The target was a DNA-packaging protein from Bacillota.

Target sequence (possibly a single domain): MMLELVRKALRVDGPDHDEEIQGLIAAARADLALSGVALEKAQSDDDPLIERAIITYCRAEFDYADQATDKLRQSYEMLKRHLTLSEEYRGGSS

Starting minibinder sequence: MSEREEREFIERVLEMLKGNPTAETAFKALVRRARRQRRAGEPPASIEAIAEFVLKAAGGAVPSPEFVADFRRRAARARQ

The two are predicted to dock like this:
């Protein structure tokens, strides 16, 4: 489950941050789709690259005021760019 | 959209999302990212497209391929 994977990556226990984490997961999926990743891939729960993209996004945005997140943002952008250029992940025939 | 119009639009969307913390968080994160892109000189995601995506998802609708395709067209126009 994506929520549990993100909790682990953020090193949080229990449900106290679940509303925020669910919001960040939703934001990541929206950003992927708006950027050109196929909707069905952006909504996937069983694709390892999509999972990594969502996790990286959430790590970067969970503590967005922390300067240490710049590298996480860069990693997310590189992975997203890869996905948008990949025929397997690219949306539509246009 | 002017800077004032953008702020008013964002406030209006946040008011519509009041009581839905998942959707509110998603919208704030996407807007924050679009503003970072603008400051860095990168093409930002359209605030209007972000709002429509989040509002539709908050209403319980599953985004359709047509909806996403429309979002991409509007996001591309905003970057122009």
């Amino acid at each position: 489950m994506m929520l549990e994977l993100v909790r682990k990556a953020l090193r949080v226990d229990g449900p106290d941050h679940d509303e925020e984490i669910q919001g960040l997961i939703a934001a990541a999926r929206a950003d992927l789709a708006l950027s050109g990743v196929a909707l069905e891939k952006a909504q996937s729960d069983d694709d390892p690259l999509i999972e990594r993209a969502i996790i990286t996004y959430c790590r970067a945005e969970f503590d967005y005021a922390d300067q240490a997140t710049d590298k996480l943002r860069q990693s997310y952008e590189m992975l997203k760019r890869h996905l948008t250029l990949s025929e397997e992940y690219r949306g539509g025939s246009s | 959209m002017s800077e004032r119009e953008e702020r008013e639009f964002i406030e209006r969307v946040l008011e519509m999302l009041k009581g839905n913390p998942t959707a509110e968080t998603a919208f704030k994160a996407l807007v924050r990212r679009a503003r970072r892109q603008r400051r860095a000189g990168e093409p930002p995601a359209s605030i209007e497209a972000i709002a429509e995506f989040v509002l539709k998802a908050a209403g319980g609708a599953v985004p359709s391929p047509e909806f996403v395709a429309d979002f991409r067209r509007r996001a591309a126009r905003a970057r122009q």

All structures and changes in binding described here were computed by a structure prediction model, and none was measured.

## Round 1: positions 26 and 30

When the binder took on Ala26 to Trp and Leu30 to Val, its predicted engagement with the target was severely impaired. Both residues lay in binder helix 2, where Ala26 had rested against target Gly23, Ala26 and Ala27, and Leu30 against target Ala27, Ala30 and Asp31. The variant could not be placed reliably. Tryptophan may have been too bulky for such closely spaced helices, or valine too short to replace leucine.

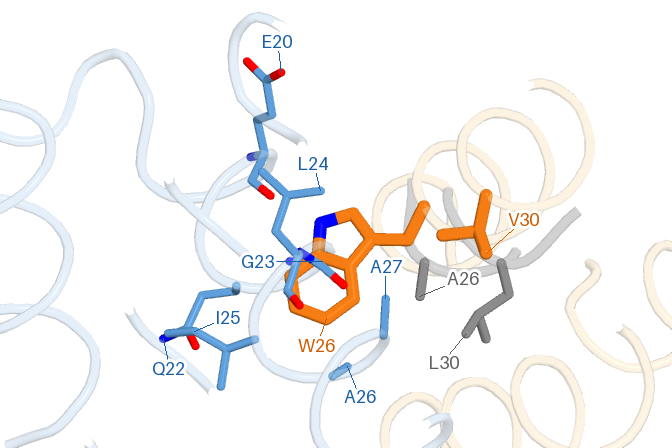
Ala26 to Trp and Leu30 to Val overlaid on the earlier pose near target Gly23, Ala26 and Ala27, with old side chains gray, new ones orange and target residues blue. In every panel, a dashed line is a polar contact in that particular model; a bond that most other predictions lack is treated as absent in the text.

## Round 2: positions 29 and 32

The predicted effect of Ala29 to Met and Arg32 to Glu on binding was unfavorable. In helix 2, methionine reached target Leu24 and Glu61, whereas alanine had only grazed the surface. Position 32, however, lost its salt bridge to target Glu61 and its packing against target Tyr64, and binder Thr25 left target Glu20. The new packing probably could not offset a charge reversal beside an acidic residue.

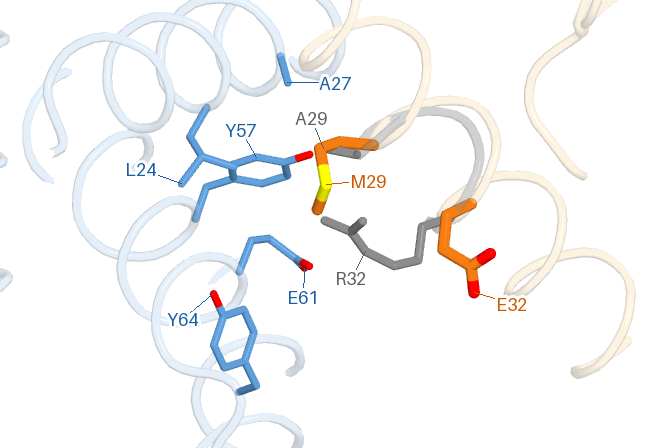
Ala29 to Met and Arg32 to Glu, with target Leu24, Glu61 and Tyr64.

## Round 3: positions 22 and 53

Thr22 to Asn with Phe53 to Tyr gave a worse predicted binder. Thr22, in helix 2, had packed against target Gln22 and Gly23, which the more polar asparagine only brushed. In helix 3, tyrosine retained the contact with target Ala30. The contacts thus pointed toward looser packing at position 22, although the mutations were not separated. The starting design remained the current lead.

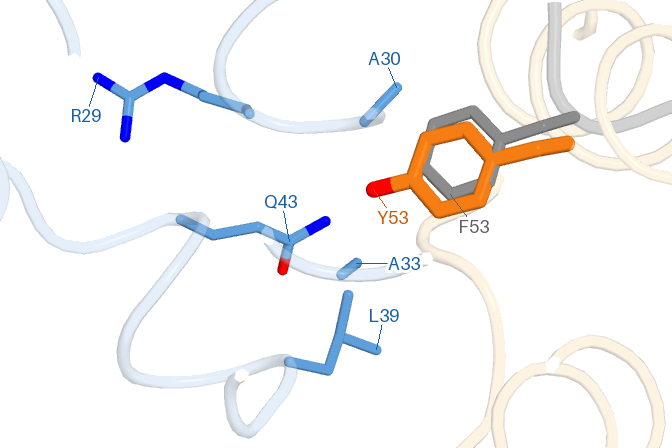
Phe53 to Tyr, with target Ala30, Ala33 and Leu39.

## Round 4: positions 1 and 72

For the variant carrying Met1 to Pro and Arg72 to Gln, predicted affinity improved, and it became the current lead. Position 1, in a loop, had no stable target contact in either form. Arg72, in helix 4, had hydrogen-bonded to the backbone of target Ala33 and Val37 and lain against target Gly36, while glutamine merely skimmed these residues. The diminished contacts did not explain the gain.

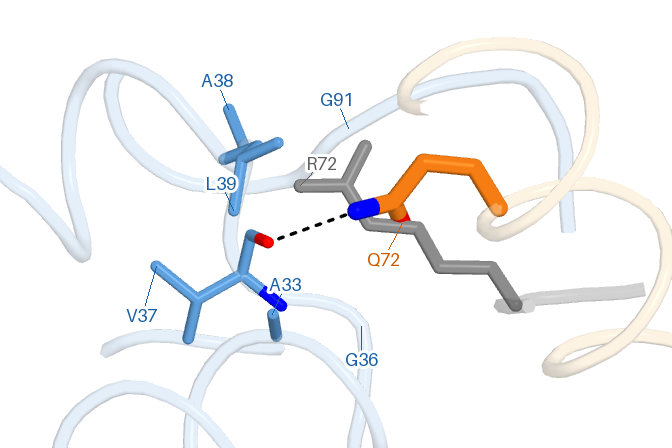
Arg72 to Gln, with the old binder overlaid on the new pose near target Ala33, Gly36 and Val37.

## Round 5: positions 32 and 53

Computed affinity following Arg32 to Val and Phe53 to Trp turned out far lower, and no dependable complex emerged. Valine could not form the arginine's salt bridge to target Glu61. Tryptophan may also have crowded the hydrophobic patch of target Ala30, Ala33 and Leu39, which Phe53 covered in the current lead.

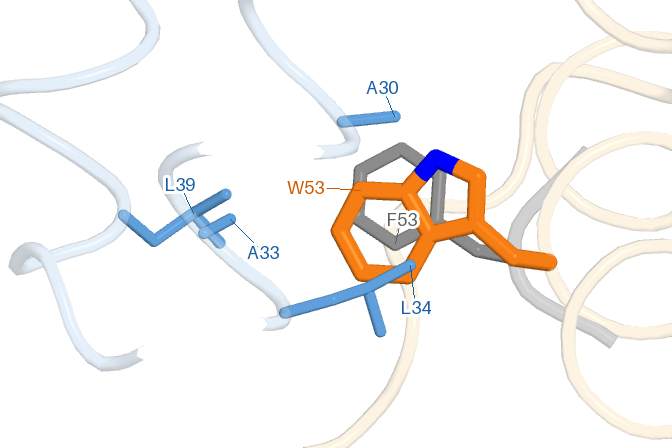
Phe53 to Trp, with target Ala30, Ala33, Leu34 and Leu39.

## Round 6: positions 56 and 60

With Lys56 to Ala and Gly60 to Ser, the binder's modelled engagement was essentially preserved. Neither position 56 in helix 3 nor position 60 in a loop contacted the target consistently, before or after mutation, which plausibly accounted for their tolerance. The mutations were not carried forward.

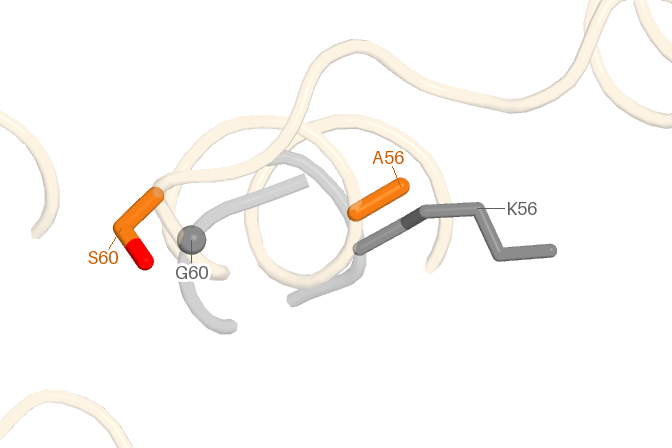
Lys56 to Ala and Gly60 to Ser, with no target residue near enough to draw.

## Round 7: positions 26 and 53

Ala26 to Glu and Phe53 to Leu had a strongly unfavorable effect on predicted binding. Glutamate still lay against target Ala26 and Ala27, but their methyl groups offered no partner for its charge. Leucine kept target Ala30 while losing target Ala33 and Leu39. Partial burial of a charge and reduced hydrophobic coverage may together have outweighed a new hydrogen bond from binder Thr22 to the backbone of target Glu19.

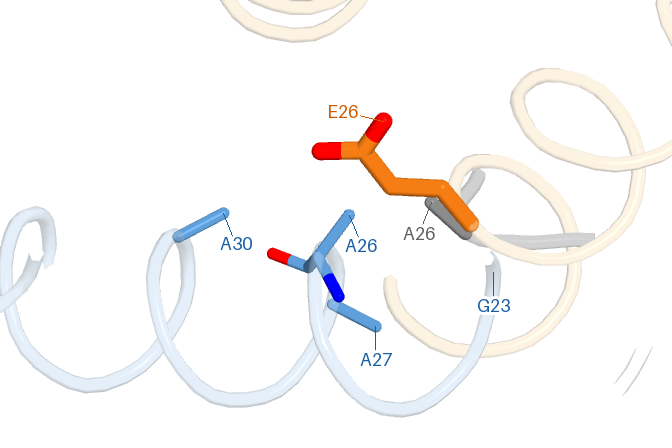
Ala26 to Glu, with target Gly23, Ala26, Ala27 and Ala30.

## Round 8: positions 32 and 36

Arg32 to Gly with Arg36 to Leu produced a far worse predicted binder, whose position on the target was uncertain. The two arginines, one turn apart on helix 2, had both formed salt bridges with target Glu61. Leucine removed a positive charge close to target Arg73, but any relief was apparently small beside the loss of both bridges. Glycine may also have destabilized the helix.

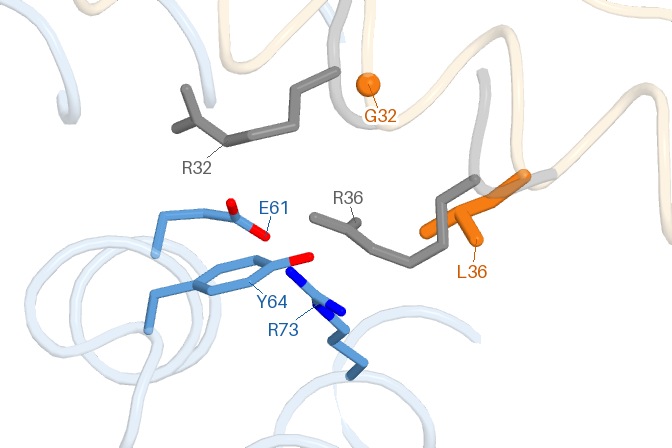
Arg32 to Gly and Arg36 to Leu, with target Glu61, Tyr64 and Arg73.

## Round 9: positions 30 and 68

For the Leu30 to Val and Val68 to Gly variant, predicted affinity declined steeply, and the model found no convincing binding arrangement. Val68, in helix 4, had no persistent target contact in the current lead, whereas Leu30 spanned target Ala27, Ala30 and Asp31. Together with round 1, this suggested that the shorter, β-branched valine suited position 30 poorly, though it was accompanied by another mutation both times.

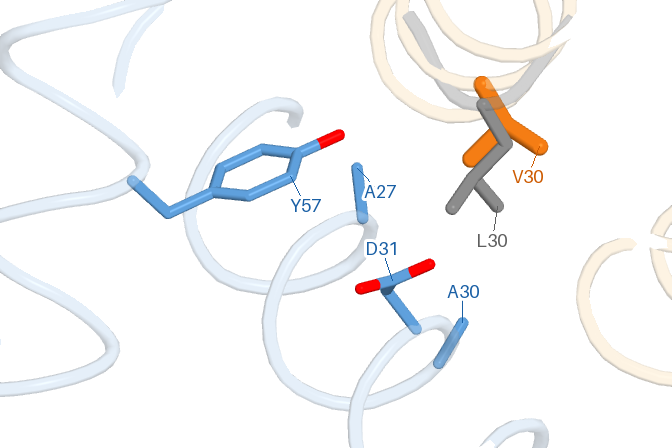
Leu30 to Val, with target Ala27, Ala30, Asp31 and Tyr57.

## Round 10: positions 32 and 75

After Arg32 to Gln and Ala75 to Gln, computed affinity was much lower. Gln32 held neither target Glu61 nor target Tyr64, and Gln75, in helix 4, gained only a glancing contact with target Leu34. Polarity alone therefore seemed insufficient at position 32, where arginine had supplied both reach and positive charge.

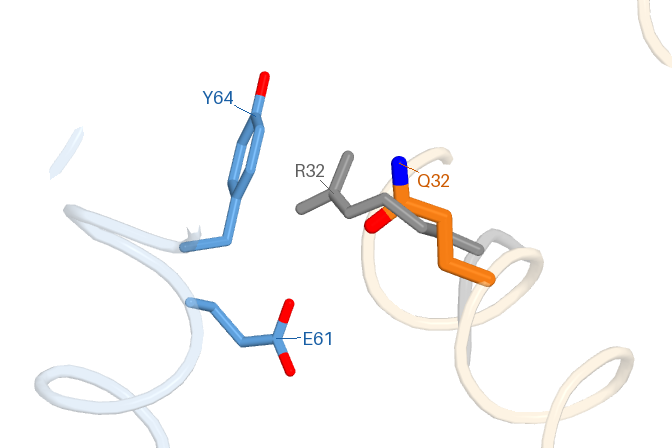
Arg32 to Gln, with target Glu61 and Tyr64.

## Round 11: positions 49 and 53

Introducing Ala49 to Arg and Phe53 to Leu into helix 3 greatly impaired predicted engagement. Arginine, like alanine, made only marginal contact with target Leu34. Leu53 settled against that same residue, giving up the aromatic ring's contacts with target Ala30, Ala33 and Leu39. As in round 7, leucine appeared too small to cover this patch.

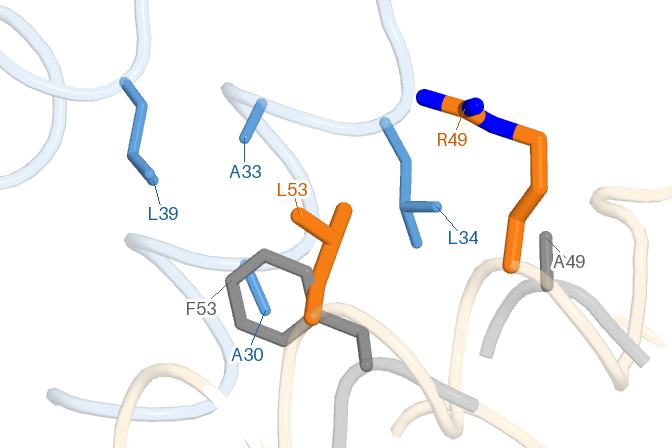
Ala49 to Arg and Phe53 to Leu, with target Ala30, Ala33, Leu34 and Leu39.

## Round 12: positions 22 and 68

The computed effect of Thr22 to Ile and Val68 to Met on binding was favorable, and both entered the current lead. Isoleucine kept threonine's packing against target Gln22 but not against target Gly23, while position 68 still lacked a lasting contact. Considered alongside asparagine in round 3, the result was compatible with a preference for a hydrophobic, β-branched residue at position 22, but neither mutation could be credited alone.

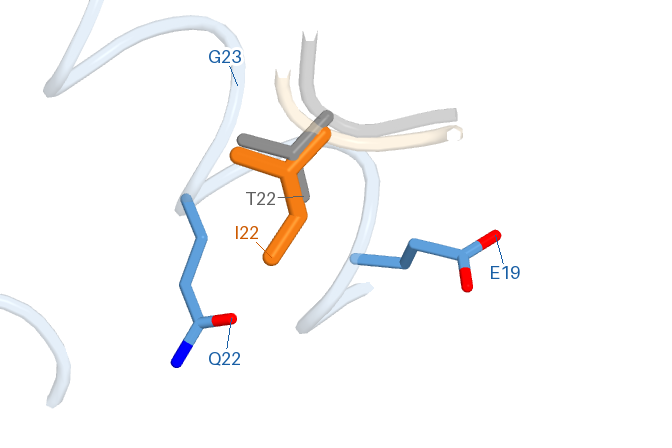
Thr22 to Ile, with target Glu19, Gln22 and Gly23.

## Round 13: positions 22 and 33

Ile22 to Tyr with Arg33 to Lys yielded a much poorer predicted binder, without a well-defined complex. Arg33, in helix 2, had formed salt bridges with target Asp31 and Glu77 and leaned against target Tyr76. Lysine retained the charge but lacked the broad guanidinium group that can engage several partners at once. Alternatively, tyrosine may have been too large to fit against target Gln22.

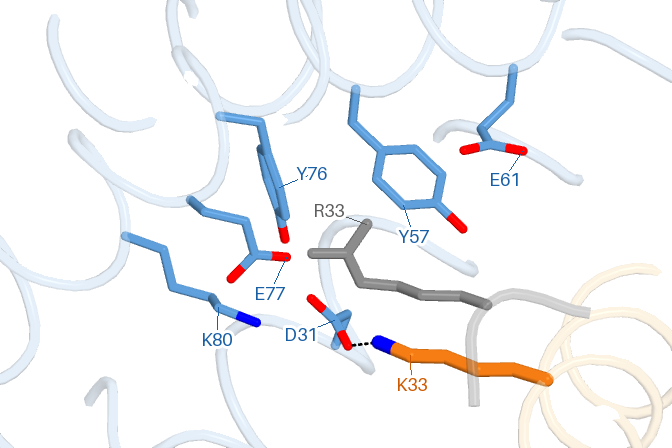
Arg33 to Lys, with target Asp31, Tyr76, Glu77 and Lys80.

## Round 14: positions 26 and 36

In the Ala26 to Gly and Arg36 to Phe variant, modelled affinity declined. Glycine retained little of alanine's packing against target Gly23, Ala26 and Ala27. Phenylalanine lay against target Asp70 and Arg73 but forfeited the salt bridge to target Glu61. Elsewhere, binder Ile22 gained contact with target Gly23, binder Phe53 lost target Leu39, and binder Arg32 and Arg33 came near the like charge of target Arg73. Both packing and electrostatics may therefore have suffered.

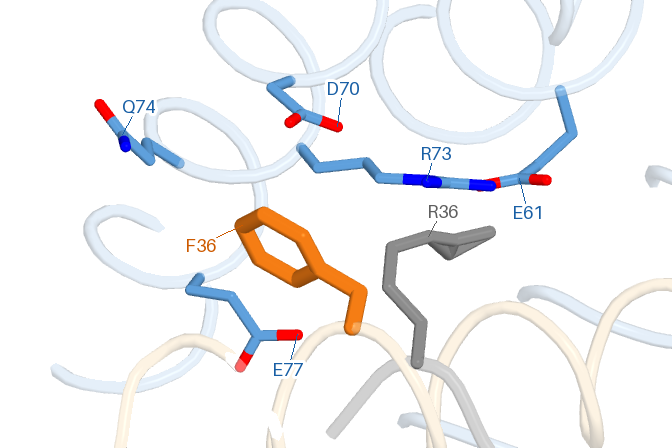
Arg36 to Phe, with target Glu61, Asp70 and Arg73.

## Round 15: positions 25 and 48

Predicted affinity following Thr25 to Gly and Glu48 to Pro turned out higher, and this variant became the current lead. Thr25, in helix 2, had rested on target Glu20 and Gly23, whereas glycine only just reached the latter. Position 48, in helix 3, made no sustained contact either way. A smaller residue at position 25 might have eased the approach of the helices, but the contacts gave no clear explanation, and both new residues usually disfavor helix formation.

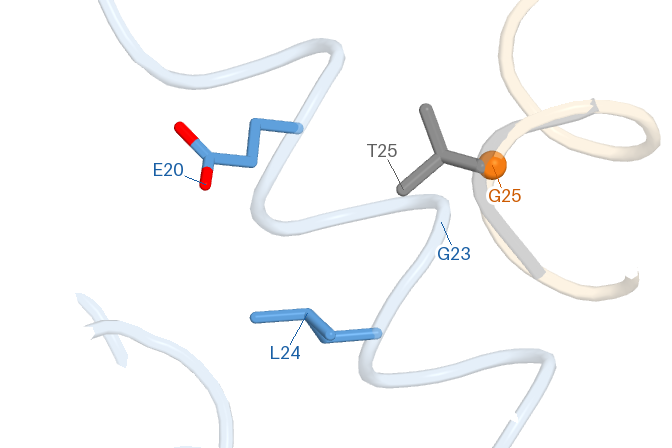
Thr25 to Gly, with target Glu20, Gly23 and Leu24.

## Round 16: positions 45 and 53

When the binder acquired Ala45 to Leu and Phe53 to Tyr, its expected engagement stayed about the same, and neither was retained. Leu45 reached from a loop to target Asp31 and Leu34, while binder Met68 lost a contact with target Ala33 present in the current lead. Tyrosine matched phenylalanine's coverage of target Ala30, Ala33, Leu34 and Leu39. Its apparent tolerance supported the inference that asparagine had caused the decline in round 3.

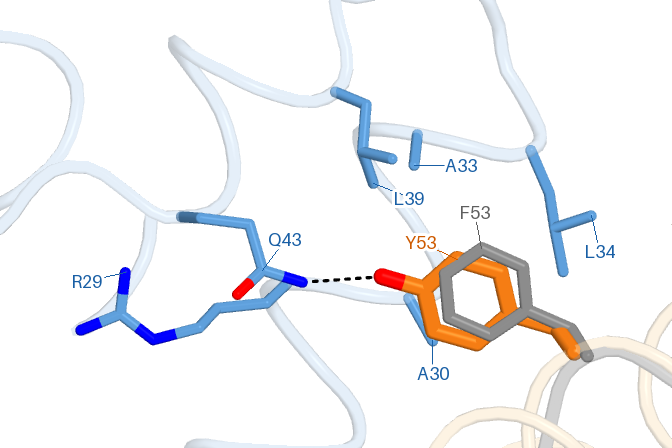
Phe53 to Tyr, with target Ala30, Ala33, Leu34 and Leu39.

## Round 17: positions 32 and 68

Arg32 to Met and Met68 to Lys were highly unfavorable for predicted binding, leaving the binder's placement unresolved. Methionine offered much of arginine's length but no charge to pair with target Glu61. Lysine introduced a charge where Met68 had touched the nonpolar target Ala33. Either mismatch could have contributed.

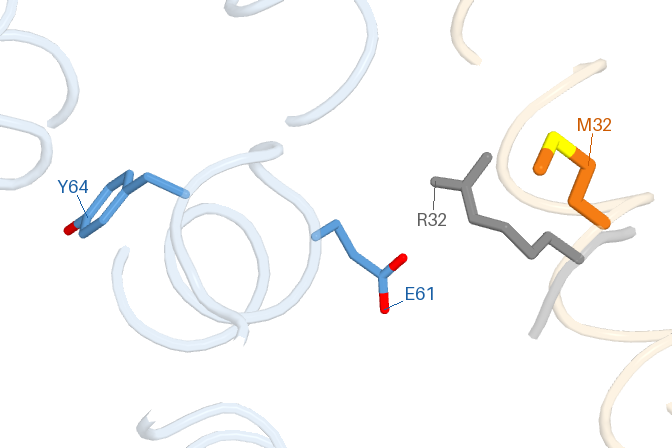
Arg32 to Met, with target Glu61 and Tyr64.

## Round 18: positions 49 and 72

Ala49 to Gly with Gln72 to Leu made a weaker predicted binder. Position 49 remained at the fringe of target Leu34, leucine lost glutamine's faint contact with target Gly36, and binder Met68 withdrew from target Ala33. These small changes explained the decline only in part, and glycine may additionally have loosened helix 3.

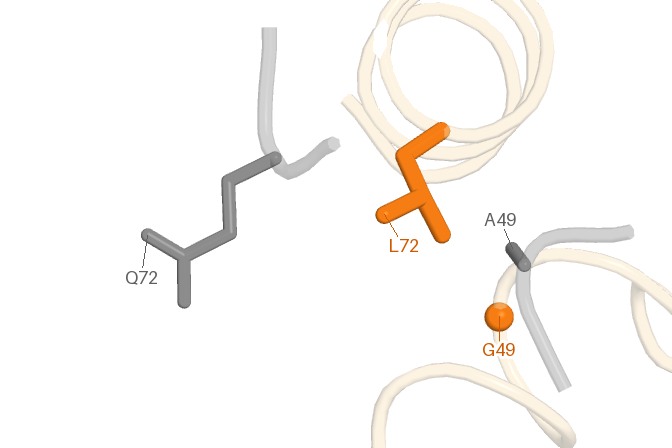
Ala49 to Gly and Gln72 to Leu, with the old binder overlaid on the new pose and no target residue near enough to draw.

## The final design and the target's preferences

The best design was that of round 15, which was predicted to bind far better than the starting sequence and had a confidently modelled interface. It carried Met1 to Pro, Thr22 to Ile, Thr25 to Gly, Glu48 to Pro, Val68 to Met and Arg72 to Gln.

Final sequence: PSEREEREFIERVLEMLKGNPIAEGAFKALVRRARRQRRAGEPPASIPAIAEFVLKAAGGAVPSPEFMADFQRRAARARQ

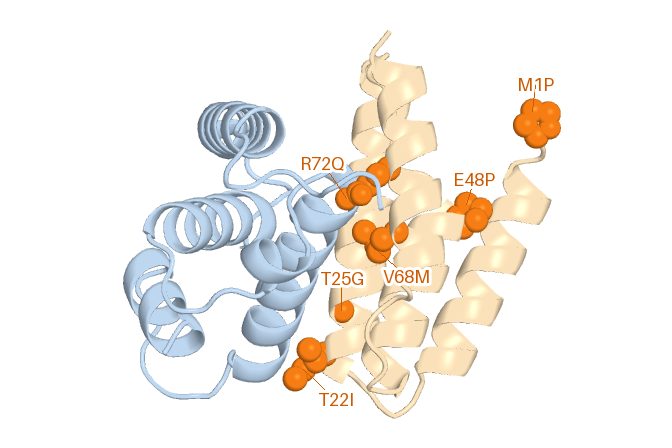
The final complex, with the target pale blue, the binder pale orange and side chains that differ from the start shown as orange spheres.

Because mutations came in pairs, preferences at single positions remained inferences. The predictions favored a binder whose helix 2 fitted closely against the target's alanine-rich helix. Binder Pro21 and Ile22 met target Glu19 and Gln22, a small alanine at position 26 faced target Ala26 and Ala27, and leucine at position 30 reached target Ala27, Ala30 and Asp31. Farther along, they favored arginines at binder positions 32, 33 and 36, which converged on target Glu61 in the final complex, with Arg33 also bridging to target Glu77. Every variant that replaced Arg32 fared worse.

The hydrophobic patch of target Ala30, Ala33, Leu34 and Leu39 was best served by phenylalanine, or possibly tyrosine, at binder position 53, supported by binder Met68 and Phe71. The predictions argued against neutral or acidic residues at binder position 32, nonpolar residues at 36, lysine at 33, valine at 30, leucine or tryptophan at 53, asparagine or tyrosine at 22, and bulk, charge or glycine at 26. They favored keeping Ala26, Leu30, Phe53 and the arginine cluster intact while varying the binder residues around them.